The target is thioredoxin from a Candidatus Saccharibacteria bacterium: MKLVILYRPLSEHGSKTEEFMREYRRIYPESKIEVIEIDTREGMAMASLYDVVQYPAILALRTDGSVADIWQGDNFPLMQEVLATTRT
The starting design is a nanobody, with residues numbered in order along its chain: QVQLQESGGGLVQAGGSLRLSCTTSGLTFSSATGSWFRQAPGEEREFVGAIYAPGDFTDYADSVKGRFTISRDNAKNTFYLQMNSLKTEDTAVYYCAAAPSRGRSEGPAEIYWGQGTQVTVSS

Structure prediction before any mutation:
């Protein structure tokens, strides 16, 4: 299970996204978070692949690349919600 | 080392115009996002607008749309904020910020901040 963050740094919602990443890493110091900027070729490809239409977006992906969960838009999930998904 | 320096702040009458500059060094400028934030006394810092690399896509807070314009000059490593139709509510310290575009990474963007420049809009 890995966490993928699609967001736009230095945007209106960028600070909340960065606070979320810091807290997640504080709880799981050894976890890998993959961060992809949406205004790049890779970011646009990732958004198309997973039908991401709102930013910021948080994807929990299984080892095989399948989606365990997606959270997108201004309403960030509770940390407990994300942790419950990424533990499994 | 990365440095950002704002200039162009000052006192201006309501309805007037002012252009802020943010000169950068130590940064791969052509691939960096530049952004402006502002903070009035006793308030949280708020987003004003940004110019994103690549493609020079711009975005603005609703409170400044149509009045403020962000641009960049790659030859001078400088971001600009053109402020027109200024209101007393625009009075704040204005900060530029920059982040190199990284595409894919393992954590929050590395953000560099300027020291701020005061803009005061009198009625």
């Amino acid at each position: 299970m890995k966490l993928v963050i699609l967001y736009r740094p230095l945007s209106e919602h960028g600070s909340k996204t960065e606070e979320f990443m810091r807290e997640y890493r504080r709880i799981y110091p050894e976890s890998k978070i993959e961060v992809i900027e949406i205004d790049t070729r890779e970011g646009m490809a990732m958004a198309s692949l997973y039908d991401v239409v709102q930013y910021p977006a948080i994807l929990a992906l299984r080892t095989d690349g399948s989606v365990a969960d997606i959270w997108q838009g201004d309403n960030f999930p509770l940390m407990q919600e994300v942790l419950a998904t990424t533990r499994t | 080392q990365v440095q950002l320096q704002e200039s162009g702040g000052g006192l201006v009458q309501a309805g007037g115009s002012l252009r802020l500059s943010c000169t950068t060094s130590g940064l791969t400028f052509s691939s960096a996002t530049g952004s402006w934030f502002r903070q009035a006394p006793g308030e949280e810092r708020e987003f004003v607008g940004a110019i994103y690399a690549p493609g020079d896509f711009t975005d603005y807070a609703d409170s400044v749309k149509g009045r403020f314009t962000i641009s960049r000059d790659n030859a001078k490593n400088t971001f600009y904020l053109q402020m027109n139709s200024l209101k007393t509510e625009d009075t704040a310290v204005y900060y530029c910020a920059a982040a190199p575009s990284r595409g894919r990474s393992e954590g929050p963007a590395e953000i560099y901040w300027g020291q701020g420049t005061q803009v005061t809009v009198s009625s």
Both the structures and the verdicts that follow are computed: a model judges each interface, and no laboratory assay has tested any of them.

Trial 1 makes two replacements, T33I in CDR1 and A109P in CDR3. The modelled interface improves, and the pair is carried forward into the working design. T33 rests against the target's L10, a loop residue; I33 covers both L10 and its neighbour P9. A109 touches P9 and makes a backbone hydrogen bond to Y7, whereas P109 keeps only light contact with Y7 and E18. Elsewhere, the side chain of Y52 gains a hydrogen bond to the backbone of P9, and the backbone of G103 gains one to E37. A likely reason is that a larger, greasy side chain at 33 suits a greasy stretch of loop, but the two replacements arrive together and neither can be credited alone.

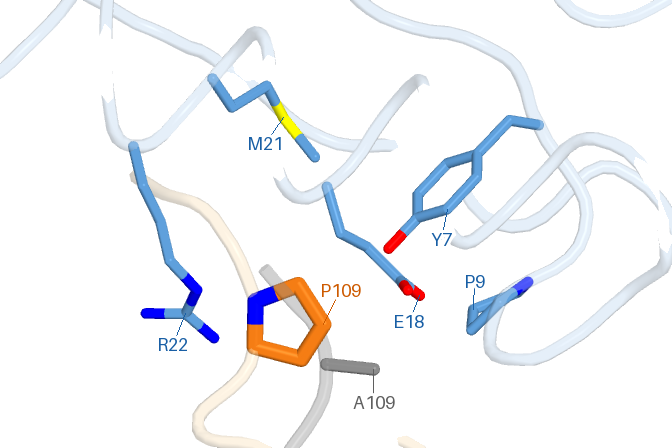
Close-up of A109P, with the old side chain in gray, the new one in orange and target residues Y7, P9, E18, M21 and R22 in blue. These views use one predicted model apiece and draw its polar contacts as dashes; the text counts only contacts that most of the models share.

Trial 2 pairs Y52D in CDR2 with G103S in CDR3. The modelled interface holds level, so the working design stays as it is. Y52 packs on the target's R8 and bonds to the backbone of P9; D52 gives up both and sits near D39, which carries the same negative charge. S103 keeps the backbone pairing with E37 and adds packing on T40 and a side-chain hydrogen bond to E42. The framework residue F37 loses its contact with L10. Perhaps the new polar contacts at 103 offset the loss at 52, though the pair cannot prove it.

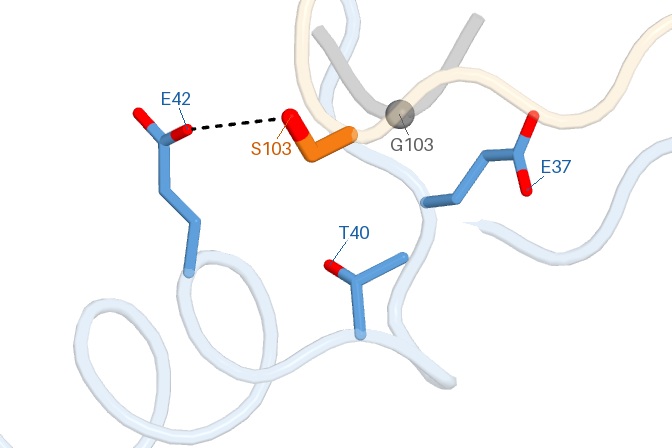
Close-up of G103S, with target residues E37, T40 and E42.

Trial 3 tries F57G in CDR2 and P109V in CDR3. The modelled interface deteriorates, and neither replacement is kept. F57 lies against the target's R8, while G57 has no side chain to offer and makes no lasting contact. V109 does pack on P9, where P109 only grazes Y7 and E18. The bond from Y52 to the backbone of P9 also disappears. The emptied spot at 57 is a plausible cause, but the change at 109 may share in it.

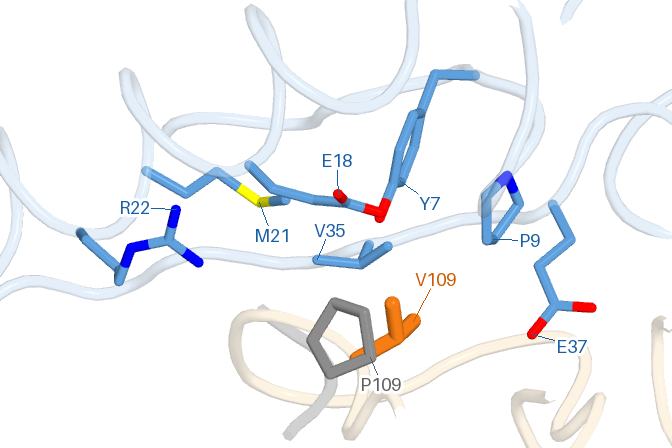
Close-up of P109V, with target residues Y7, P9, E18, M21, R22, V35 and E37.

Trial 4 is a single replacement, P54R, in CDR2. The modelled interface is essentially unchanged, and P54 remains in the working design. P54 has no lasting contact with the target, and R54 manages only a light touch on D39 and T40. A positive charge near D39 sounds attractive on paper, but the model shows no firm salt bridge, which probably explains why little is gained.

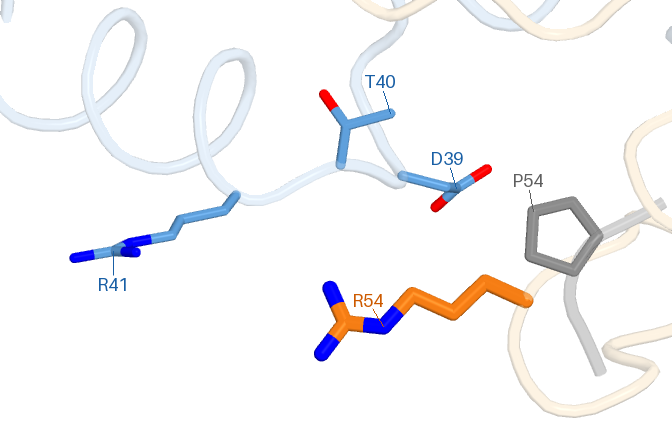
Close-up of P54R, with target residues D39, T40 and R41.

Trial 5 combines A99W and G103D, both in CDR3. The verdict is again a draw, and the working design does not move. A99 packs on L10; the much larger W99 reaches P9 as well. At 103, the two hydrogen bonds to E37 are gone, and D103 only brushes V35, I36 and E42. G107 gains a backbone pairing with I33 of the target and P109 gains packing on M21, while F37, Y52 and F57 each lose a contact. One reading is that added aromatic surface at 99 pays for an acid placed among the target's acids at 103, but the pair leaves this open.

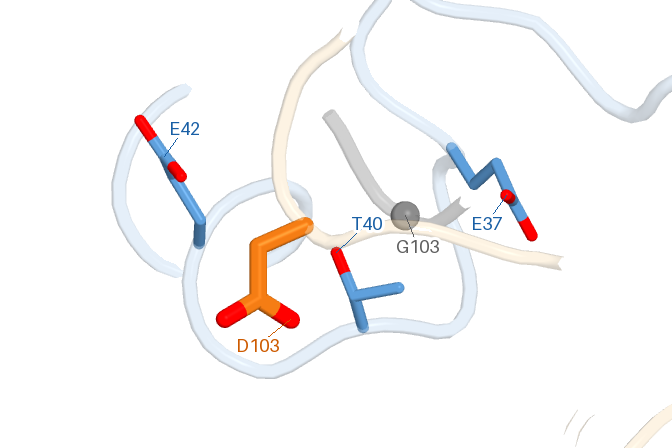
Close-up of G103D, with target residues E37, T40 and E42.

Trial 6 puts F57W in CDR2 together with G107V in CDR3. The modelled interface stays about where it was, and both replacements are set aside. W57 packs on R8 just as F57 does, so one flat aromatic ring stands in for another. G107 lightly touches R25, I33 and V35; V107 keeps only the touch on V35. With contacts so little altered, a level result is no surprise.

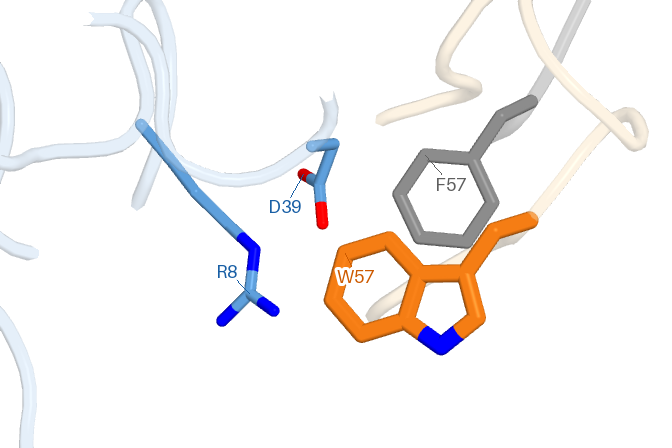
Close-up of F57W, with target residues R8 and D39.

Trial 7 places two bulky aromatics, S35W in CDR1 and P108Y in CDR3. The modelled interface deteriorates badly, and the working design is retained. S35 packs on L10 and its side chain bonds to the backbone of that residue; P108 packs on M21, on a target helix. With both replaced, the model can no longer place the binder reliably, so there are no new contacts worth reading. Crowding is the natural suspicion, since W is far larger than S, but this trial cannot say which position does the damage.

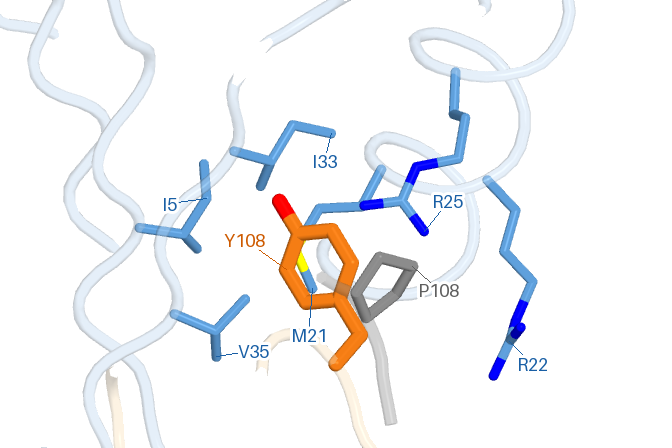
Close-up of P108Y, with the variant laid onto the earlier design's pose and target residues I5, M21, R22, R25, I33 and V35.

Trial 8 joins F57L in CDR2 to R104M in CDR3. The modelled interface comes out much the same, and the working design is not altered. L57 leaves R8 and packs on D39 instead. R104 forms a salt bridge with E34 and packs on E34 and I36; M104 cannot form the salt bridge but still packs on both, and on E42 too. The long, flexible side chain of M probably preserves enough packing to make up for the missing charge.

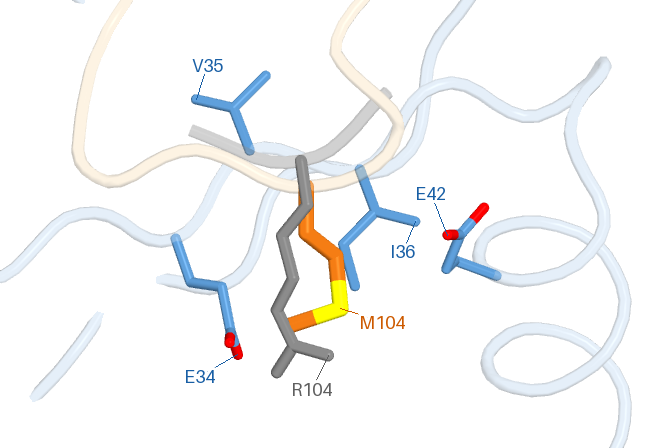
Close-up of R104M, with target residues E34, V35, I36 and E42.

Trial 9 sets Y52M in CDR2 beside A97L in CDR3. The modelled interface deteriorates badly, and both are dropped. Y52 packs on R8 and bonds to the backbone of P9, and A97 fits against L10. After the change no trustworthy placement emerges. M cannot make the hydrogen bond that Y makes through its side chain, and L is bulkier than A; either could be at fault, or both.

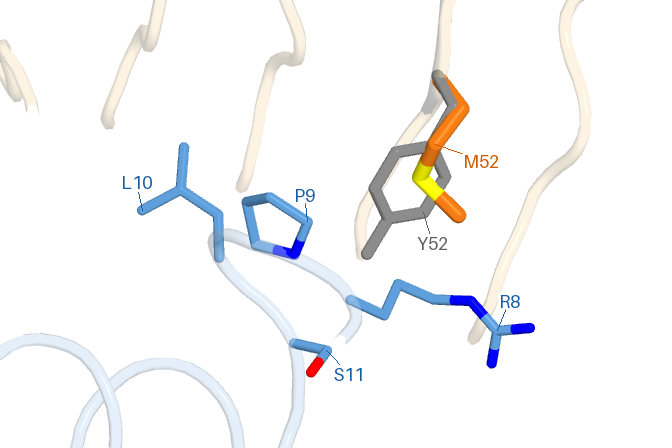
Close-up of Y52M, with the variant laid onto the earlier design's pose and target residues R8, P9, L10 and S11.

Trial 10 changes one residue, R102L, in CDR3. The modelled interface neither gains nor loses noticeably, and R102 is kept. The contact here is a hydrogen bond from the binder's backbone to E37 on a target strand, and L102 makes the same one. Because the backbone does the work, the identity of the side chain seems to matter little in this version of the design.

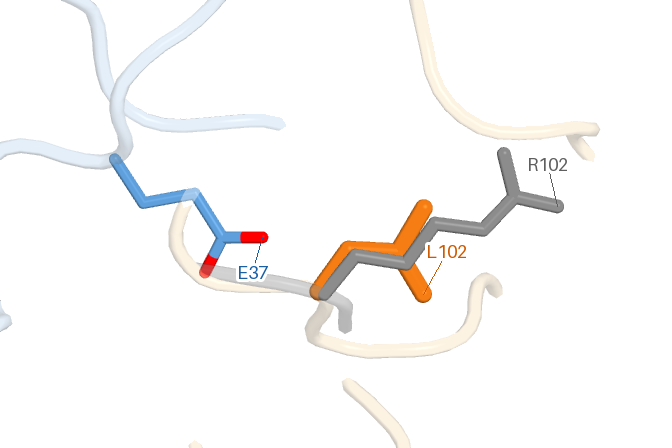
Close-up of R102L, with target residue E37.

Trial 11 returns to CDR1 with a lone S35Q. The modelled interface deteriorates badly, and S35 stays. The old residue is small, packs on L10 and bonds to its backbone. Q is also polar and able to hydrogen bond, yet the model finds no dependable placement for the binder that carries it. Since polarity is retained and size is not, the extra length is the likelier problem. This time nothing else changes, so the loss belongs to position 35.

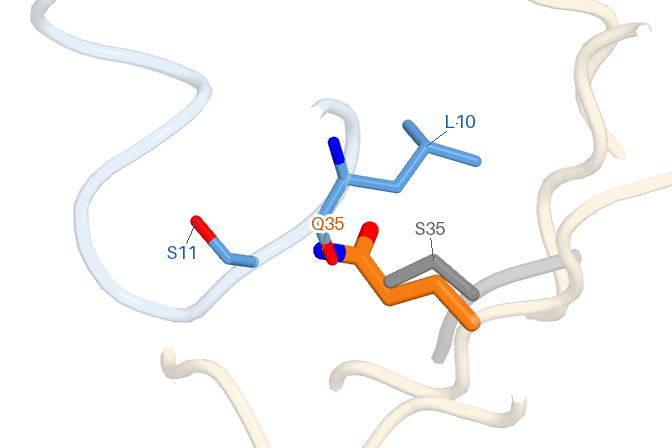
Close-up of S35Q, with target residues L10 and S11.

Trial 12 brings in I33F in CDR1 and S105L in CDR3. The modelled interface deteriorates, and the working design keeps I33 and S105. I33 covers P9 and L10, whereas F33 covers P9 and E37 and leaves L10. L105 retains the backbone pairing with V35 that S105 has. G107 and P109 pick up contacts with I33 and Y7 of the target, but F37 and A97 both come away from L10, and Y52 loses its bond to P9. The retreat from L10 fits the poorer result, though the two replacements cannot be separated.

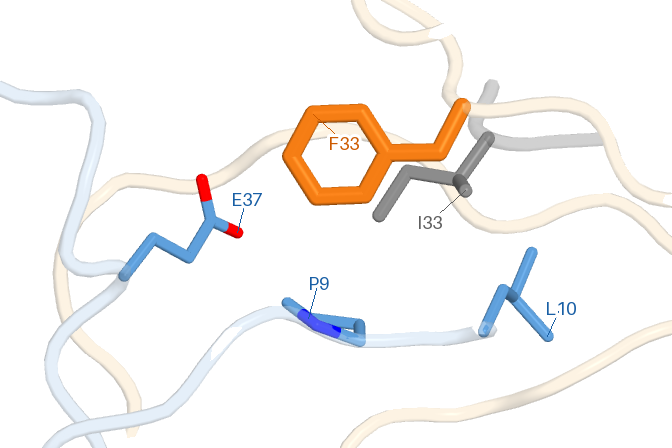
Close-up of I33F, with target residues P9, L10 and E37.

Trial 13 tests P54I and F57Y, both in CDR2. The modelled interface is about as good as before, no better, and the working design stands. I54 packs on D39, T40 and M44, where P54 has no lasting contact. Y57 rests on R8, as F57 does. The added contacts at 54 are mostly with polar or charged residues, which may be why a greasy side chain gains so little from them.

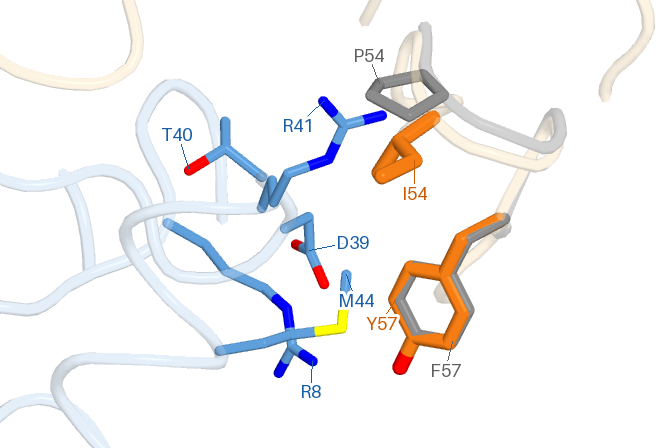
Close-up of P54I and F57Y, with the old binder laid onto the new pose and target residues R8, D39, T40, R41 and M44.

Trial 14 couples F57N in CDR2 with S101T in CDR3. The modelled interface improves, and both replacements enter the working design. F57 packs on R8; N57 instead forms a hydrogen bond to D39. S101 has a hydrogen bond to E37, while T101 only skims E37 and T40. Around them, D59 gains a salt bridge with R8 and R102 gains one with E37, though G103 loses its backbone bond to E37. A polar side chain at 57 may suit this charged patch better than a ring, but S101T could contribute as well.

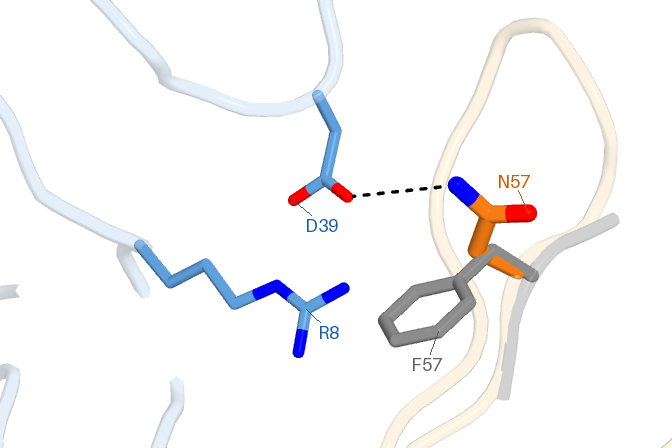
Close-up of F57N, with the old binder laid onto the new pose and target residues R8 and D39.

Trial 15 exchanges I33L in CDR1 and Y52T in CDR2. The modelled interface shows no real change, and I33 and Y52 remain. L33 covers P9 and L10 as I33 does, and also R8. T52 keeps packing on D39 but gives up R8 and the bond to the backbone of P9, and N57 loses its bond to D39. L is close to I in size and greasiness, so the contact with the loop survives and may cushion the losses at 52.

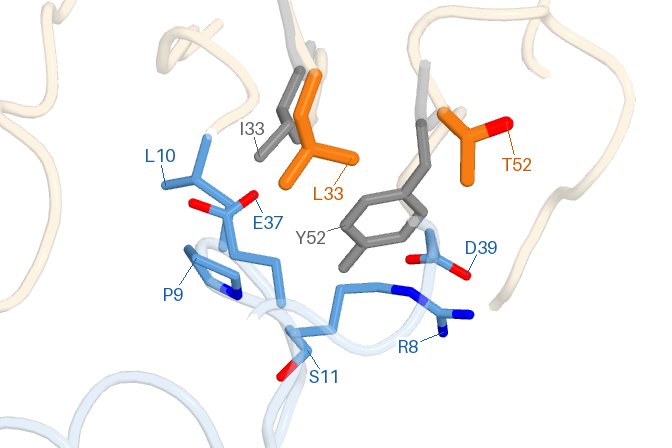
Close-up of I33L and Y52T, with target residues R8, P9, L10, S11, E37 and D39.

Trial 16 alters two neighbours in CDR2, N57E and D59V. The modelled interface deteriorates, and the working design is left alone. N57 bonds to D39 and D59 forms a salt bridge with R8. E57 takes over the salt bridge with R8 but lies close to D39, acid beside acid, while V59 merely touches R8. P109 shifts from P9 to E18, and the backbone bond from E106 to R25 is lost. Repulsion at D39 is a reasonable explanation, with the lost charge at 59 a possible partner.

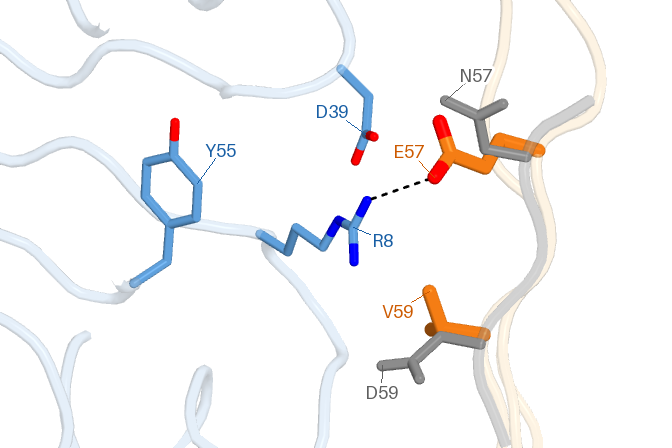
Close-up of N57E and D59V, with target residues R8, D39 and Y55.

Trial 17 makes Y52D on its own. The modelled interface deteriorates badly, and Y52 is kept. Y52 packs on R8 and D39 and bonds to the backbone of P9; D52 makes no lasting contact at all. N57 loses its bond to D39 and R102 its salt bridge with E37. An acid is short and shares the charge of D39, so it is a poor substitute for a broad aromatic side chain. The same replacement is neutral in trial 2, where G103S accompanies it and 57 and 101 are still F and S, so its cost depends on the surroundings.

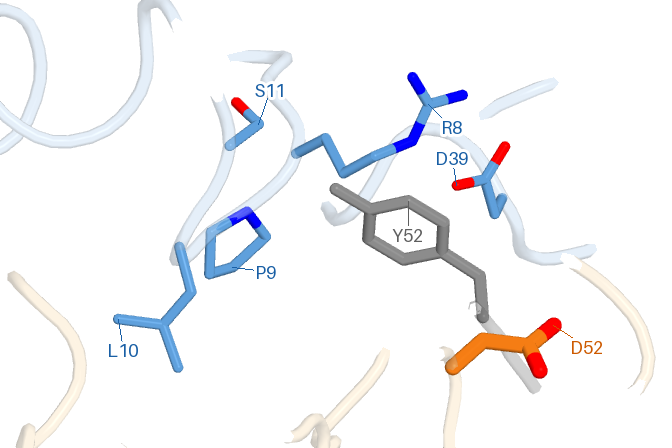
Close-up of Y52D, with target residues R8, P9, L10, S11 and D39.

Trial 18 replaces one CDR3 residue, E106T. The modelled interface improves, and T106 joins the working design. The listed contact is identical before and after: a hydrogen bond from the binder's backbone to R25, on a target helix. Losing a negative charge near a positive residue might even be expected to hurt, so the contacts do not explain this gain. It does belong to position 106, as nothing else is replaced.

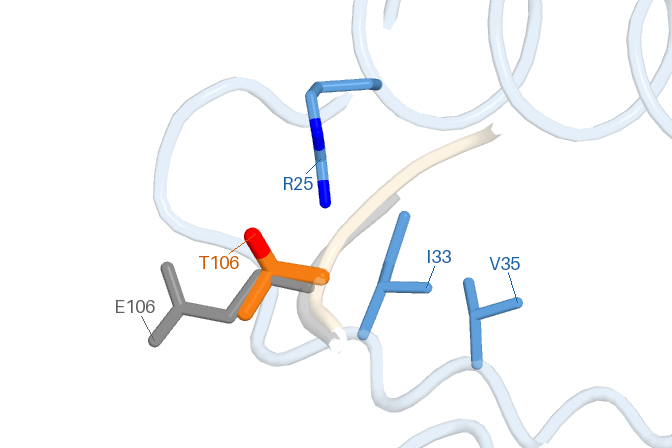
Close-up of E106T, with target residues R25, I33 and V35.

Trial 19 introduces N57Y in CDR2 and G107Y in CDR3. The modelled interface ends up level, and neither replacement is adopted. Y57 trades the bond to D39 for packing on R8, and Y107 packs on R25, which G107 barely meets. G103 regains a backbone pairing with E37, but the salt bridges from D59 to R8 and from R102 to E37 are lost. New aromatic packing appears to balance the lost polar contacts.

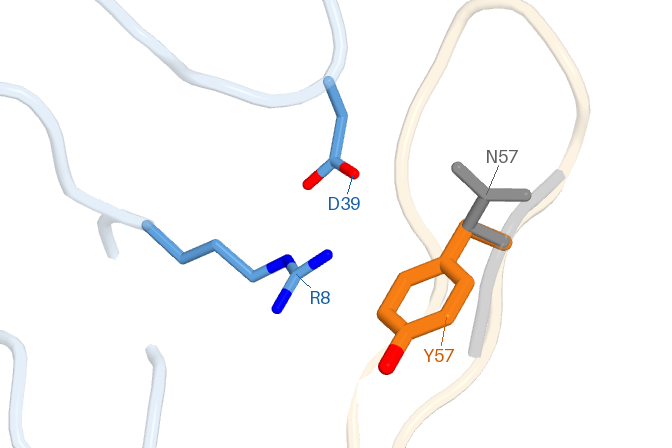
Close-up of N57Y, with target residues R8 and D39.

The best design overall is therefore the one reached in trial 18, which carries T33I, A109P, F57N, S101T and E106T. Its modelled interface is far better than that of the starting design, although the predicted pose is only moderately confident: QVQLQESGGGLVQAGGSLRLSCTTSGLTFSSAIGSWFRQAPGEEREFVGAIYAPGDNTDYADSVKGRFTISRDNAKNTFYLQMNSLKTEDTAVYYCAAAPTRGRSTGPPEIYWGQGTQVTVSS

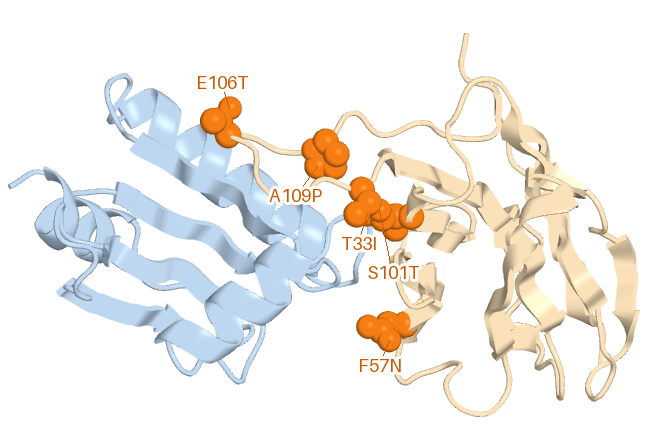
The whole final complex, with the target in pale blue, the binder in pale orange and the side chains that differ from the start as orange spheres.

What the predictions favor is a binder that closes around the target's L10 while matching the charges beside it. Position 35 calls for a small, polar side chain: S packs on L10 and bonds to its backbone, Q alone is very costly, and W fails in a pair. Position 33 favors a medium-sized greasy residue, with I and L both serviceable and F part of a losing pair. A97 also lies against L10, but its one replacement comes alongside Y52M, so its need to stay small is only suspected.

At 52, Y is the safest choice, since it reaches R8, D39 and the backbone of P9. M appears in a failed pair and D fails alone in the later design, yet D and T each pass in other pairs, so the requirement is not absolute. Position 57 accepts W, L, Y or N, at least in the pairs tried; N arrives with a gain it shares with S101T, while G and E appear only in losing pairs. D59 suits R8 by charge, though its salt bridge can vanish without a net loss when other contacts replace it.

In CDR3, the target's E34, E37 and E42 make a positive or neutral partner sensible. R104 answers E34, but M is tolerated there. R102 can become L before its salt bridge to E37 appears; afterwards that swap is untested. Backbone bonds at 102, 105 and 106 carry part of the interface whatever the side chain, and T is favored over E at 106 for reasons the contacts do not show. P at 109 belongs to a winning pair, and V there to a losing one. Positions 54 and 107 are permissive and offer little gain.

The things to avoid are bulk at 35, an acid facing D39, and any change that pulls the binder away from L10. Replacements that succeed or fail together are best retested singly before a lesson is drawn from either.